Target, a WYL domain-containing protein from Verrucomicrobiaceae: MDIPHYSTQPDSEEIRRAIREHLLVEFYYIGELLTVEPYIHGMGRRYQAPVLLAWDETNGWKEYSCMRIRRLQVLDQRYAQSREDYDPTDPRIKKVDVAAKVIGRLAPVSK

Starting antibody Fv (chains numbered sequentially and prefixed H: and L:, target residues unprefixed): VH: EVQLVESGGGLVQPGGSLRLSCAASGYTSSSREIHWVRQAPGKGLEWVGYNDIRDGETNYNEKFKGRFTISSDKSKNTAYLQMNSLRAEDTAVYYCSRTGMYFVLAYWGQGTLVTVSS VL: DIQMTQSPSSLSASVGDRVTITCRASQAIKNYLAWYQQKPGKAPKLLIYSASTLQTGVPSRFSGSGSGTDFTLTISSLQPEDFATYYCQEFKTETYTFGQGTKVEIK

Modelled complex:
Amino acid sequence: MDIPHYSTQPDSEEIRRAIREHLLVEFYYIGELLTVEPYIHGMGRRYQAPVLLAWDETNGWKEYSCMRIRRLQVLDQRYAQSREDYDPTDPRIKKVDVAAKVIGRLAPVSK
Amino acid sequence: EVQLVESGGGLVQPGGSLRLSCAASGYTSSSREIHWVRQAPGKGLEWVGYNDIRDGETNYNEKFKGRFTISSDKSKNTAYLQMNSLRAEDTAVYYCSRTGMYFVLAYWGQGTLVTVSS
Amino acid sequence: DIQMTQSPSSLSASVGDRVTITCRASQAIKNYLAWYQQKPGKAPKLLIYSASTLQTGVPSRFSGSGSGTDFTLTISSLQPEDFATYYCQEFKTETYTFGQGTKVEIK
């Protein structure tokens, strides 16, 4: 038996679409609006609850508890390149529902 | 096309109650929220609160908590503003507005006038 | 709570003038700010969102700038249909706050 569905969670299909299509999302989290690049939706290891692993310039990488995400919106703006340190197998995620495909170019200039 | 029509305004005595309706049609993929914004004669815009018509979530400007209640009827795609213990300073045009993408108030009704007077 | 202060409260201008309206937030709101136009007897109309992005159908003579606490709406060449009241509005927190408005009148 998998983890129960929470009625107050944001629409999981919207989160999956945003991750698959590399679309930015906005939502309120603990009373404050955030605009993030969403990368992984799944079950968080620490508290075994649904999380969104996402990146923004202010907070960097952060796990967002889906139960605390309010008023989520998928935007019409995409990020063009995955963050250099993005790991689709991030160990903080116990069970991956969806993870963003790595996109963009990444060739180190030299050693 | 998104359309919003407010109704239910009128003259009411201080201490009275009034319920406004906001009938919505059309959809946007970005938001389901109906906001209430009021404007007293000659004054600026004042946010009252919102309701998410699909799941009933609400939030209020603290100034109106306890006196105003926002609700919805999903089957009629209609939001309501119940105003109780009305005072003269509640005299205003009341607008409903639907959010678009980026949490902005992109769609507005025509407004309905509430007059609170002896 | 965030307070939004507009300047000036009113101004008189002629067709063709460049008009600048400012809005100041009591704390940083990044670019989470919108501008609205309202004509007498009408509902407000969204002009600009995210501080600087024009809403579809808004003429290019309107522009917005700023981030953090200080924001500006500019009308590069005022037209007869632009005489109206303009409001800024923040949405960084879950409570929406409008500025007090700026009335632009014909000289």

Every structure and binding outcome here comes from computation, not experiment.

## Variant 1: Alanine in CDR-L3

What does L:F91→A do?

Result: Predicted affinity falls. The phenylalanine rests against L33 and makes a backbone hydrogen bond to Y28. With alanine, the antibody cannot be placed reliably, suggesting that this spot needs more hydrophobic bulk than a methyl group.

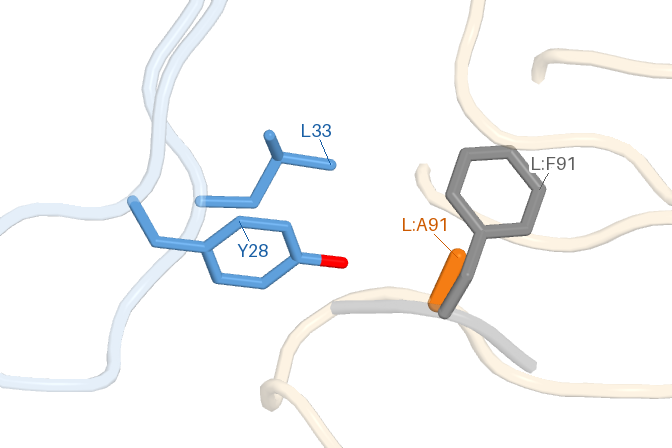
L:F91→A near Y28 and L33, with the old side chain gray, the new one orange and target residues blue. Only one of the repeated predictions is pictured each time, with dashes for its possible hydrogen bonds; some don't hold up in repeat predictions, and the text doesn't count them.

## Variant 2: An acid in CDR-H3

How does H:F103→E fare?

Result: It brings a large predicted loss. The ring nestles among E26, Y28, L33, R71 and Q73, whereas the glutamate variant has no dependable binding geometry. Glutamate probably sacrifices that packing while putting a negative charge near E26.

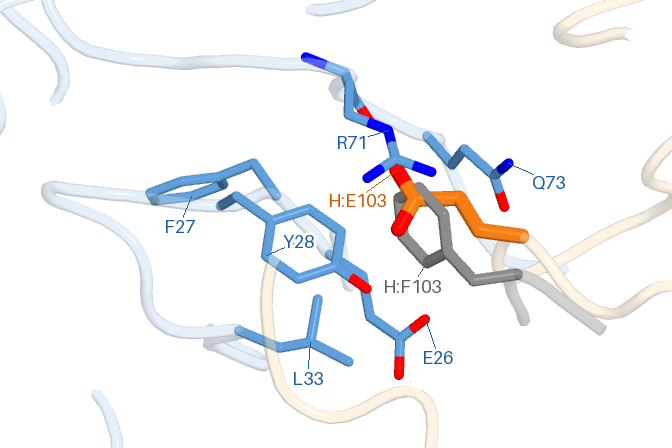
H:F103→E overlaid on the baseline pose, among E26, Y28, L33, R71 and Q73.

## Variant 3: Amides and acids

What about H:S30→N/H:S31→N/H:G100→D/L:F91→E?

Result: This is a much poorer predicted binder. The original heavy-chain residues lie by Q73, and L:F91 covers L33. The new contacts are uncertain. Charge beside L33 may be costly, but no substitution is isolated.

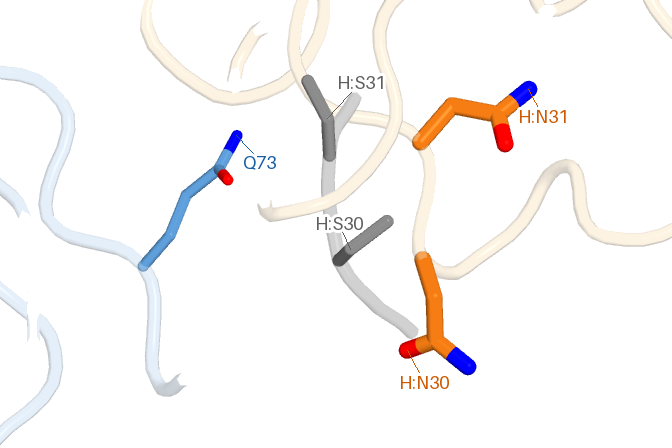
H:S30→N/H:S31→N overlaid on the baseline pose, beside Q73.

## Variant 4: Two conservative swaps

What follows from H:D55→N/H:M101→L?

Result: Predicted affinity rises, and this becomes the baseline. H:N55 grazes Y6, where aspartate had no steady partner. H:L101 keeps methionine's contact with D76 but drops L75. These small shifts do not explain the gain.

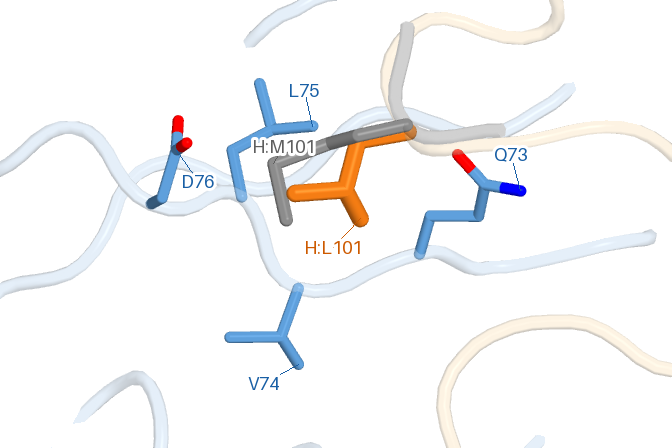
H:M101→L beside Q73, V74, L75 and D76.

## Variant 5: Arginine for tyrosine

How does H:Y102→R compare?

Result: It is expected to be a weaker binder. Arginine still lies against L75 and adds a salt bridge to E26, but tyrosine's hydrogen bonds to Q73 and D76 disappear, as does the L:E94 salt bridge to R71. The new contacts apparently fail to compensate.

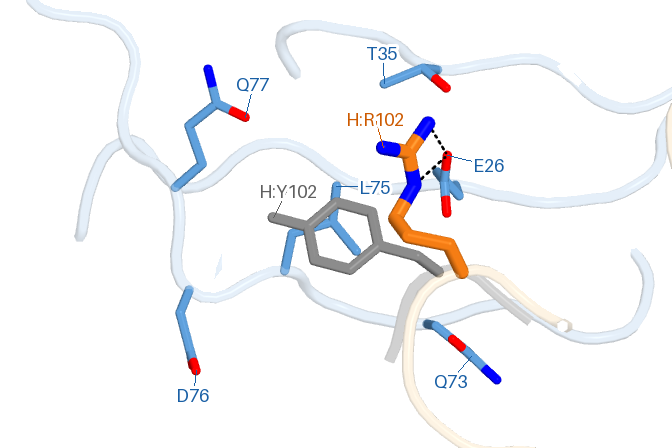
H:Y102→R with E26, Q73, L75 and D76.

## Variant 6: Arginine for leucine

And next door, H:L101→R?

Result: Predicted affinity falls sharply. Leucine leans on D76, but arginine finds no lasting partner despite its complementary charge. Neighboring H:Y102 loses its hydrogen bonds to Q73 and D76, suggesting a disturbed loop.

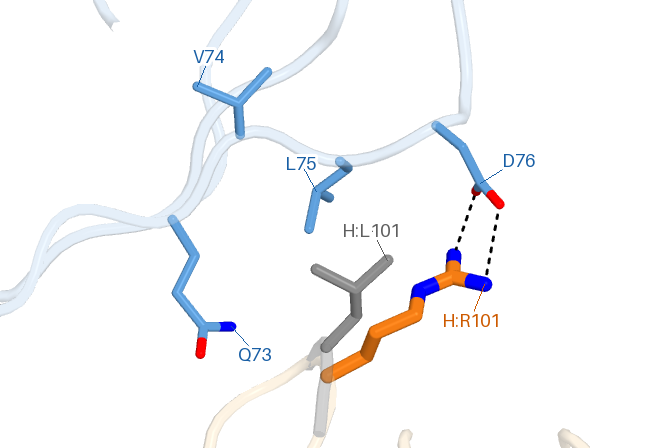
H:L101→R beside Q73, V74, L75 and D76.

## Variant 7: Changes in three loops

What comes of H:F103→Y/L:Y32→W/L:T93→V/L:E94→A?

Result: The set gives a predicted loss. H:Y103 adds hydrogen bonds to the target backbone, and L:V93 remains peripheral. However, L:W32 gives up hydrogen bonding to T35, and L:A94 cannot keep glutamate's salt bridges to R70 and R71. Losing those charge pairs may contribute.

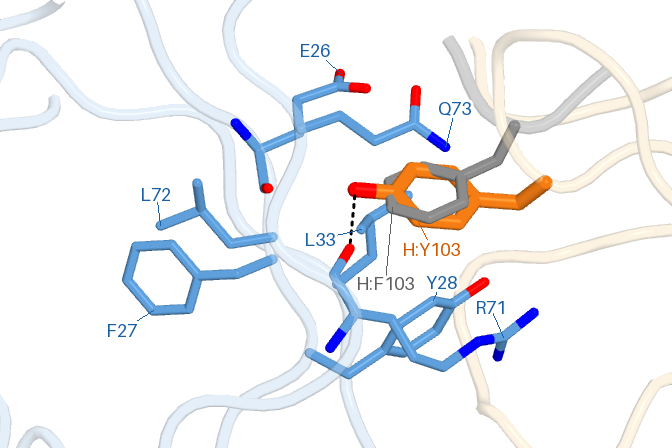
H:F103→Y among E26, Y28, L33, R71 and Q73.

## Variant 8: CDR-H1 and CDR-H3

Where does H:S30→N/H:S31→H/H:E33→I/H:Y102→N lead?

Result: It leads to a large predicted loss. H:I33 replaces a salt bridge to R71 with simple packing, while H:N102 loses L75 and D76 and only skims Q73. The serines' faint contacts with Q73 also vanish. The cost may well be shared.

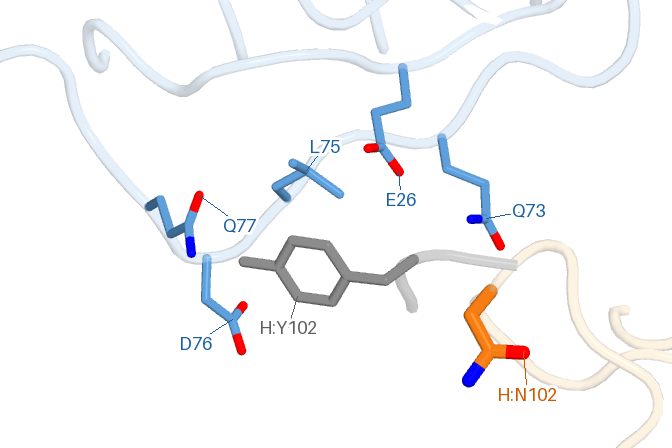
H:Y102→N with E26, Q73, L75 and D76.

## Variant 9: Changes in four loops

What does H:S31→R/H:G56→S/H:F103→D/L:Y96→L do?

Result: This is expected to be a far weaker binder, and its placement is unresolved. Three of the replaced residues only brush the target, so exchanging the well-packed H:F103 for an acid is a plausible cause, echoing variant 2.

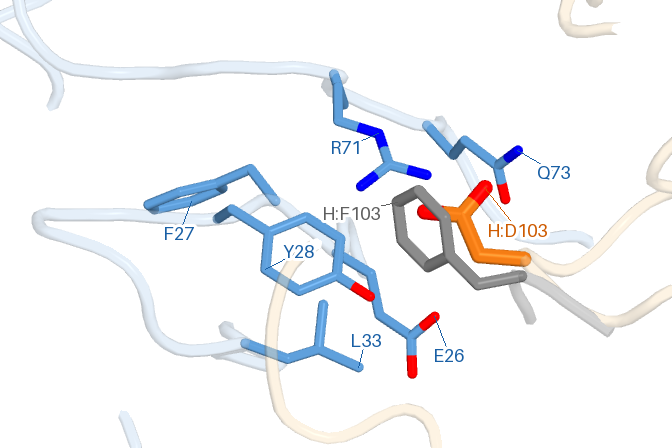
H:F103→D overlaid on the baseline pose, among E26, Y28, L33, R71 and Q73.

## Variant 10: A reversion and a histidine

How does H:N55→D/H:Y102→H fare?

Result: Predicted affinity falls steeply. Histidine retains the Q73 and L75 contacts but hydrogen-bonds to E26 instead of D76. H:D55 grazes S7 and T8 rather than Y6. The contacts leave the size of the drop unexplained.

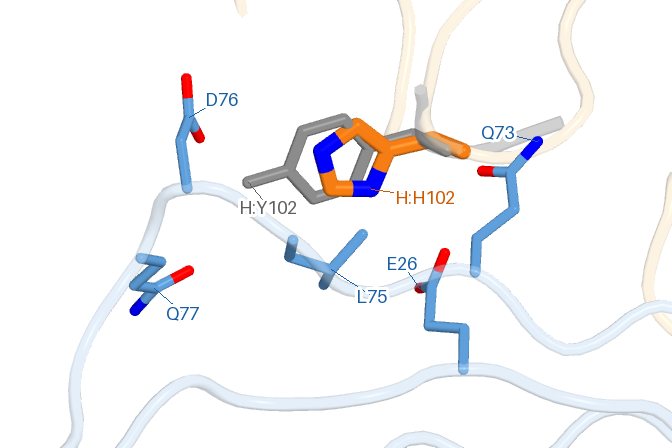
H:Y102→H with E26, Q73, L75 and D76.

## Variant 11: Removing a hydroxyl

What is the effect of L:Y32→F?

Result: Predicted affinity is about the same, and the baseline stays. The ring still covers L33 while the hydrogen bonds to T35 go, suggesting that they add little net benefit.

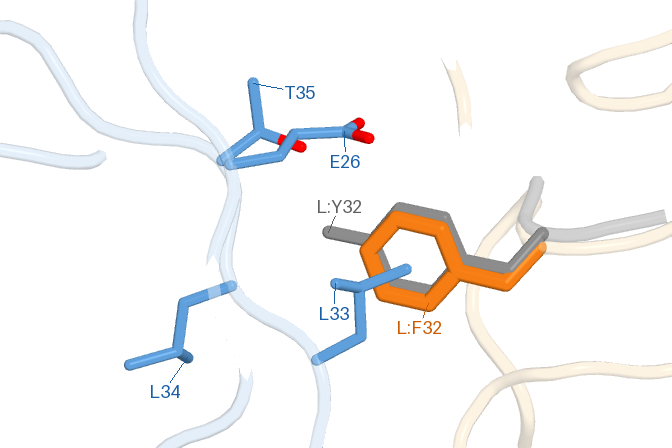
L:Y32→F beside E26, L33, L34 and T35.

## Variant 12: Glycine and arginine for rings

What happens with H:S31→N/H:N55→D/H:Y102→G/L:F91→R?

Result: A much poorer predicted binder emerges, with no trustworthy model of its contacts. H:S31 and H:N55 are marginal in the baseline, so removing the rings that cover L75 and L33 seems the likelier cause.

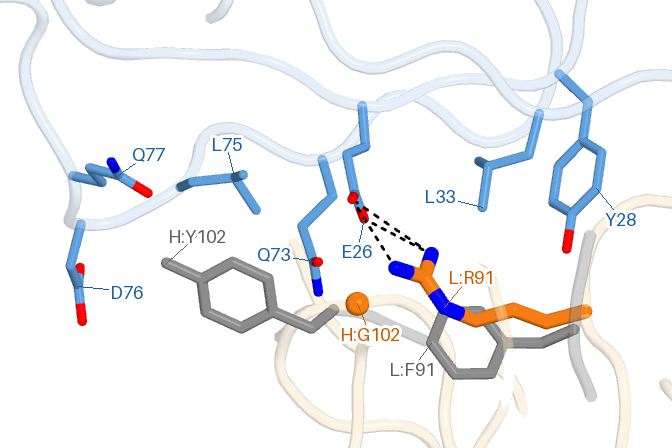
H:Y102→G/L:F91→R near Y28, L33, Q73, L75 and D76.

## Variant 13: Isoleucines and charges

What happens with H:T99→I/H:G100→E/H:Y102→R/L:F91→I?

Result: The combination is a predicted gain and becomes the baseline. H:R102 trades the D76 hydrogen bond for an E26 salt bridge and, like H:E100, retains a backbone hydrogen bond to Q73. H:I99 now brushes R71 and Q73. L:I91 preserves phenylalanine's contacts, and L:Y96 gains hydrogen bonds to Y28 and R71.

Since H:Y102→R alone gives a predicted loss, its effect seems to depend on its companions. No single substitution can take the credit.

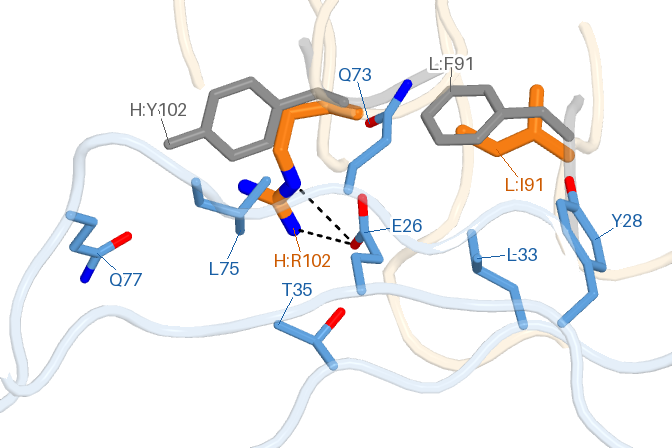
H:Y102→R/L:F91→I near E26, Y28, L33, Q73 and L75.

## Variant 14: Threonine for phenylalanine

How does H:F103→T compare with this baseline?

Result: The predicted loss is large. Threonine hardly reaches E26, Y28, L33 and Q73, and misses R71, all of which the ring packs against. Because threonine is neutral, lost packing appears costly even without an added charge.

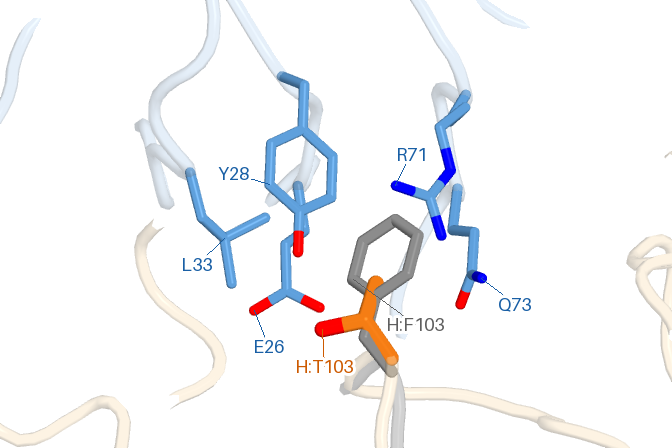
H:F103→T among E26, Y28, L33, R71 and Q73.

## Variant 15: Adding a hydroxyl

What does H:F103→Y do on its own?

Result: Predicted affinity is essentially unchanged, so phenylalanine stays. Tyrosine keeps the same packing and adds hydrogen bonds to the backbone of E26, R71 and Q73. These may merely repay the cost of stripping water from the hydroxyl.

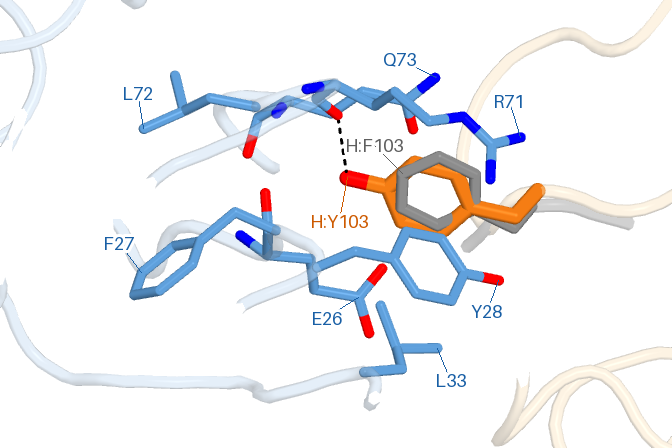
H:F103→Y among E26, Y28, L33, R71 and Q73.

## Variant 16: Tryptophan in CDR-L3

What about L:Y96→W?

Result: This is a better predicted binder and the new baseline. Tryptophan keeps a hydrogen bond to Y28 but loses tyrosine's packing there and its bond to R71. L:E94 gains contact with G31 and loses its R71 salt bridge. The contacts offer no clear reason for the improvement.

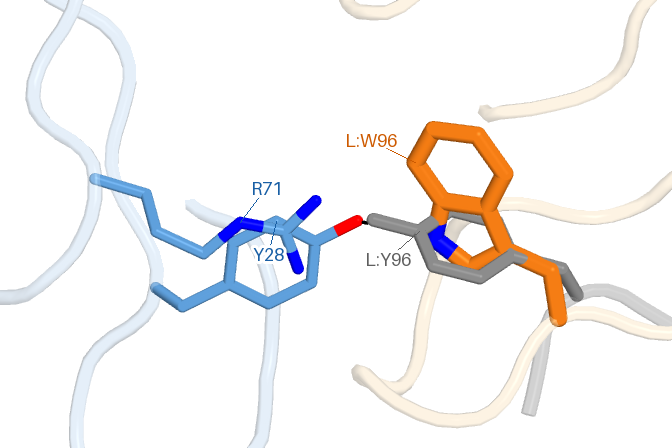
L:Y96→W beside Y28 and R71.

## Variant 17: Mostly aliphatic replacements

Where does H:Y50→L/H:R102→L/L:I91→V/L:T93→N lead?

Result: Predicted affinity falls a long way. H:L50 loses tyrosine's hold on R71, H:L102 cannot form the E26 salt bridge, and the shorter L:V91 no longer rests on L33. L:N93 stays peripheral. Several lost contacts probably add up.

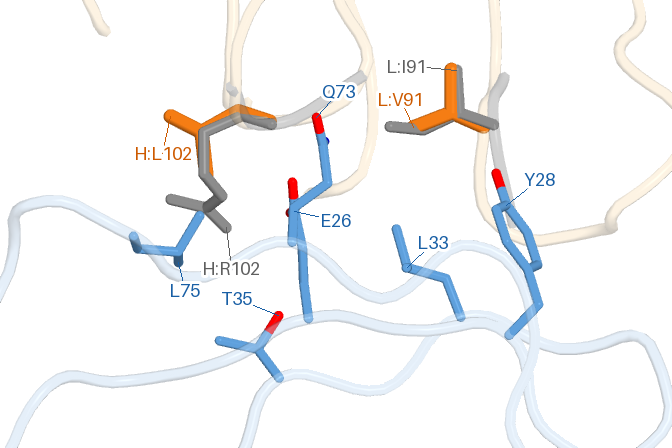
H:R102→L/L:I91→V near E26, Y28, L33, Q73 and L75.

## What the predictions favor

The best design is variant 16, expected to be a much stronger binder than the start: VH: EVQLVESGGGLVQPGGSLRLSCAASGYTSSSREIHWVRQAPGKGLEWVGYNDIRNGETNYNEKFKGRFTISSDKSKNTAYLQMNSLRAEDTAVYYCSRIELRFVLAYWGQGTLVTVSS VL: DIQMTQSPSSLSASVGDRVTITCRASQAIKNYLAWYQQKPGKAPKLLIYSASTLQTGVPSRFSGSGSGTDFTLTISSLQPEDFATYYCQEIKTETWTFGQGTKVEIK

It carries H:D55→N/H:T99→I/H:G100→E/H:M101→L/H:Y102→R/L:F91→I/L:Y96→W, and its interface is modelled with confidence.

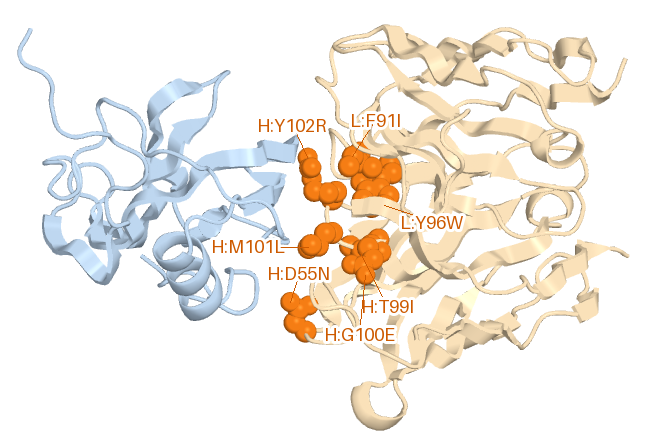
The final complex, with the target pale blue, the binder pale orange and substituted side chains as orange spheres.

The predictions favor an aromatic ring at H:103, either phenylalanine or tyrosine, filling the space among E26, Y28, L33, R71 and Q73. They also favor covering L33 with a sizeable hydrophobic residue at L:91 and a ring at L:32, whose hydroxyl appears optional.

Around this core, the preferred design pairs charges: H:E33 with R71, H:E57 and L:E94 with R70, L:K92 with E32, and H:R102 with E26, though that arginine is favored only alongside its companion substitutions. H:Y50 holds R71, the CDR-H3 backbone bonds to Q73, leucine suits H:101, and tryptophan is preferred to tyrosine at L:96, beside Y28.

The predictions disfavor small or acidic residues at H:103, arginine at H:101 and alanine at L:91. Charged residues at L:91 also look unpromising, although they appear only in combinations. Extra hydrogen bonds alone do not reliably raise predicted affinity.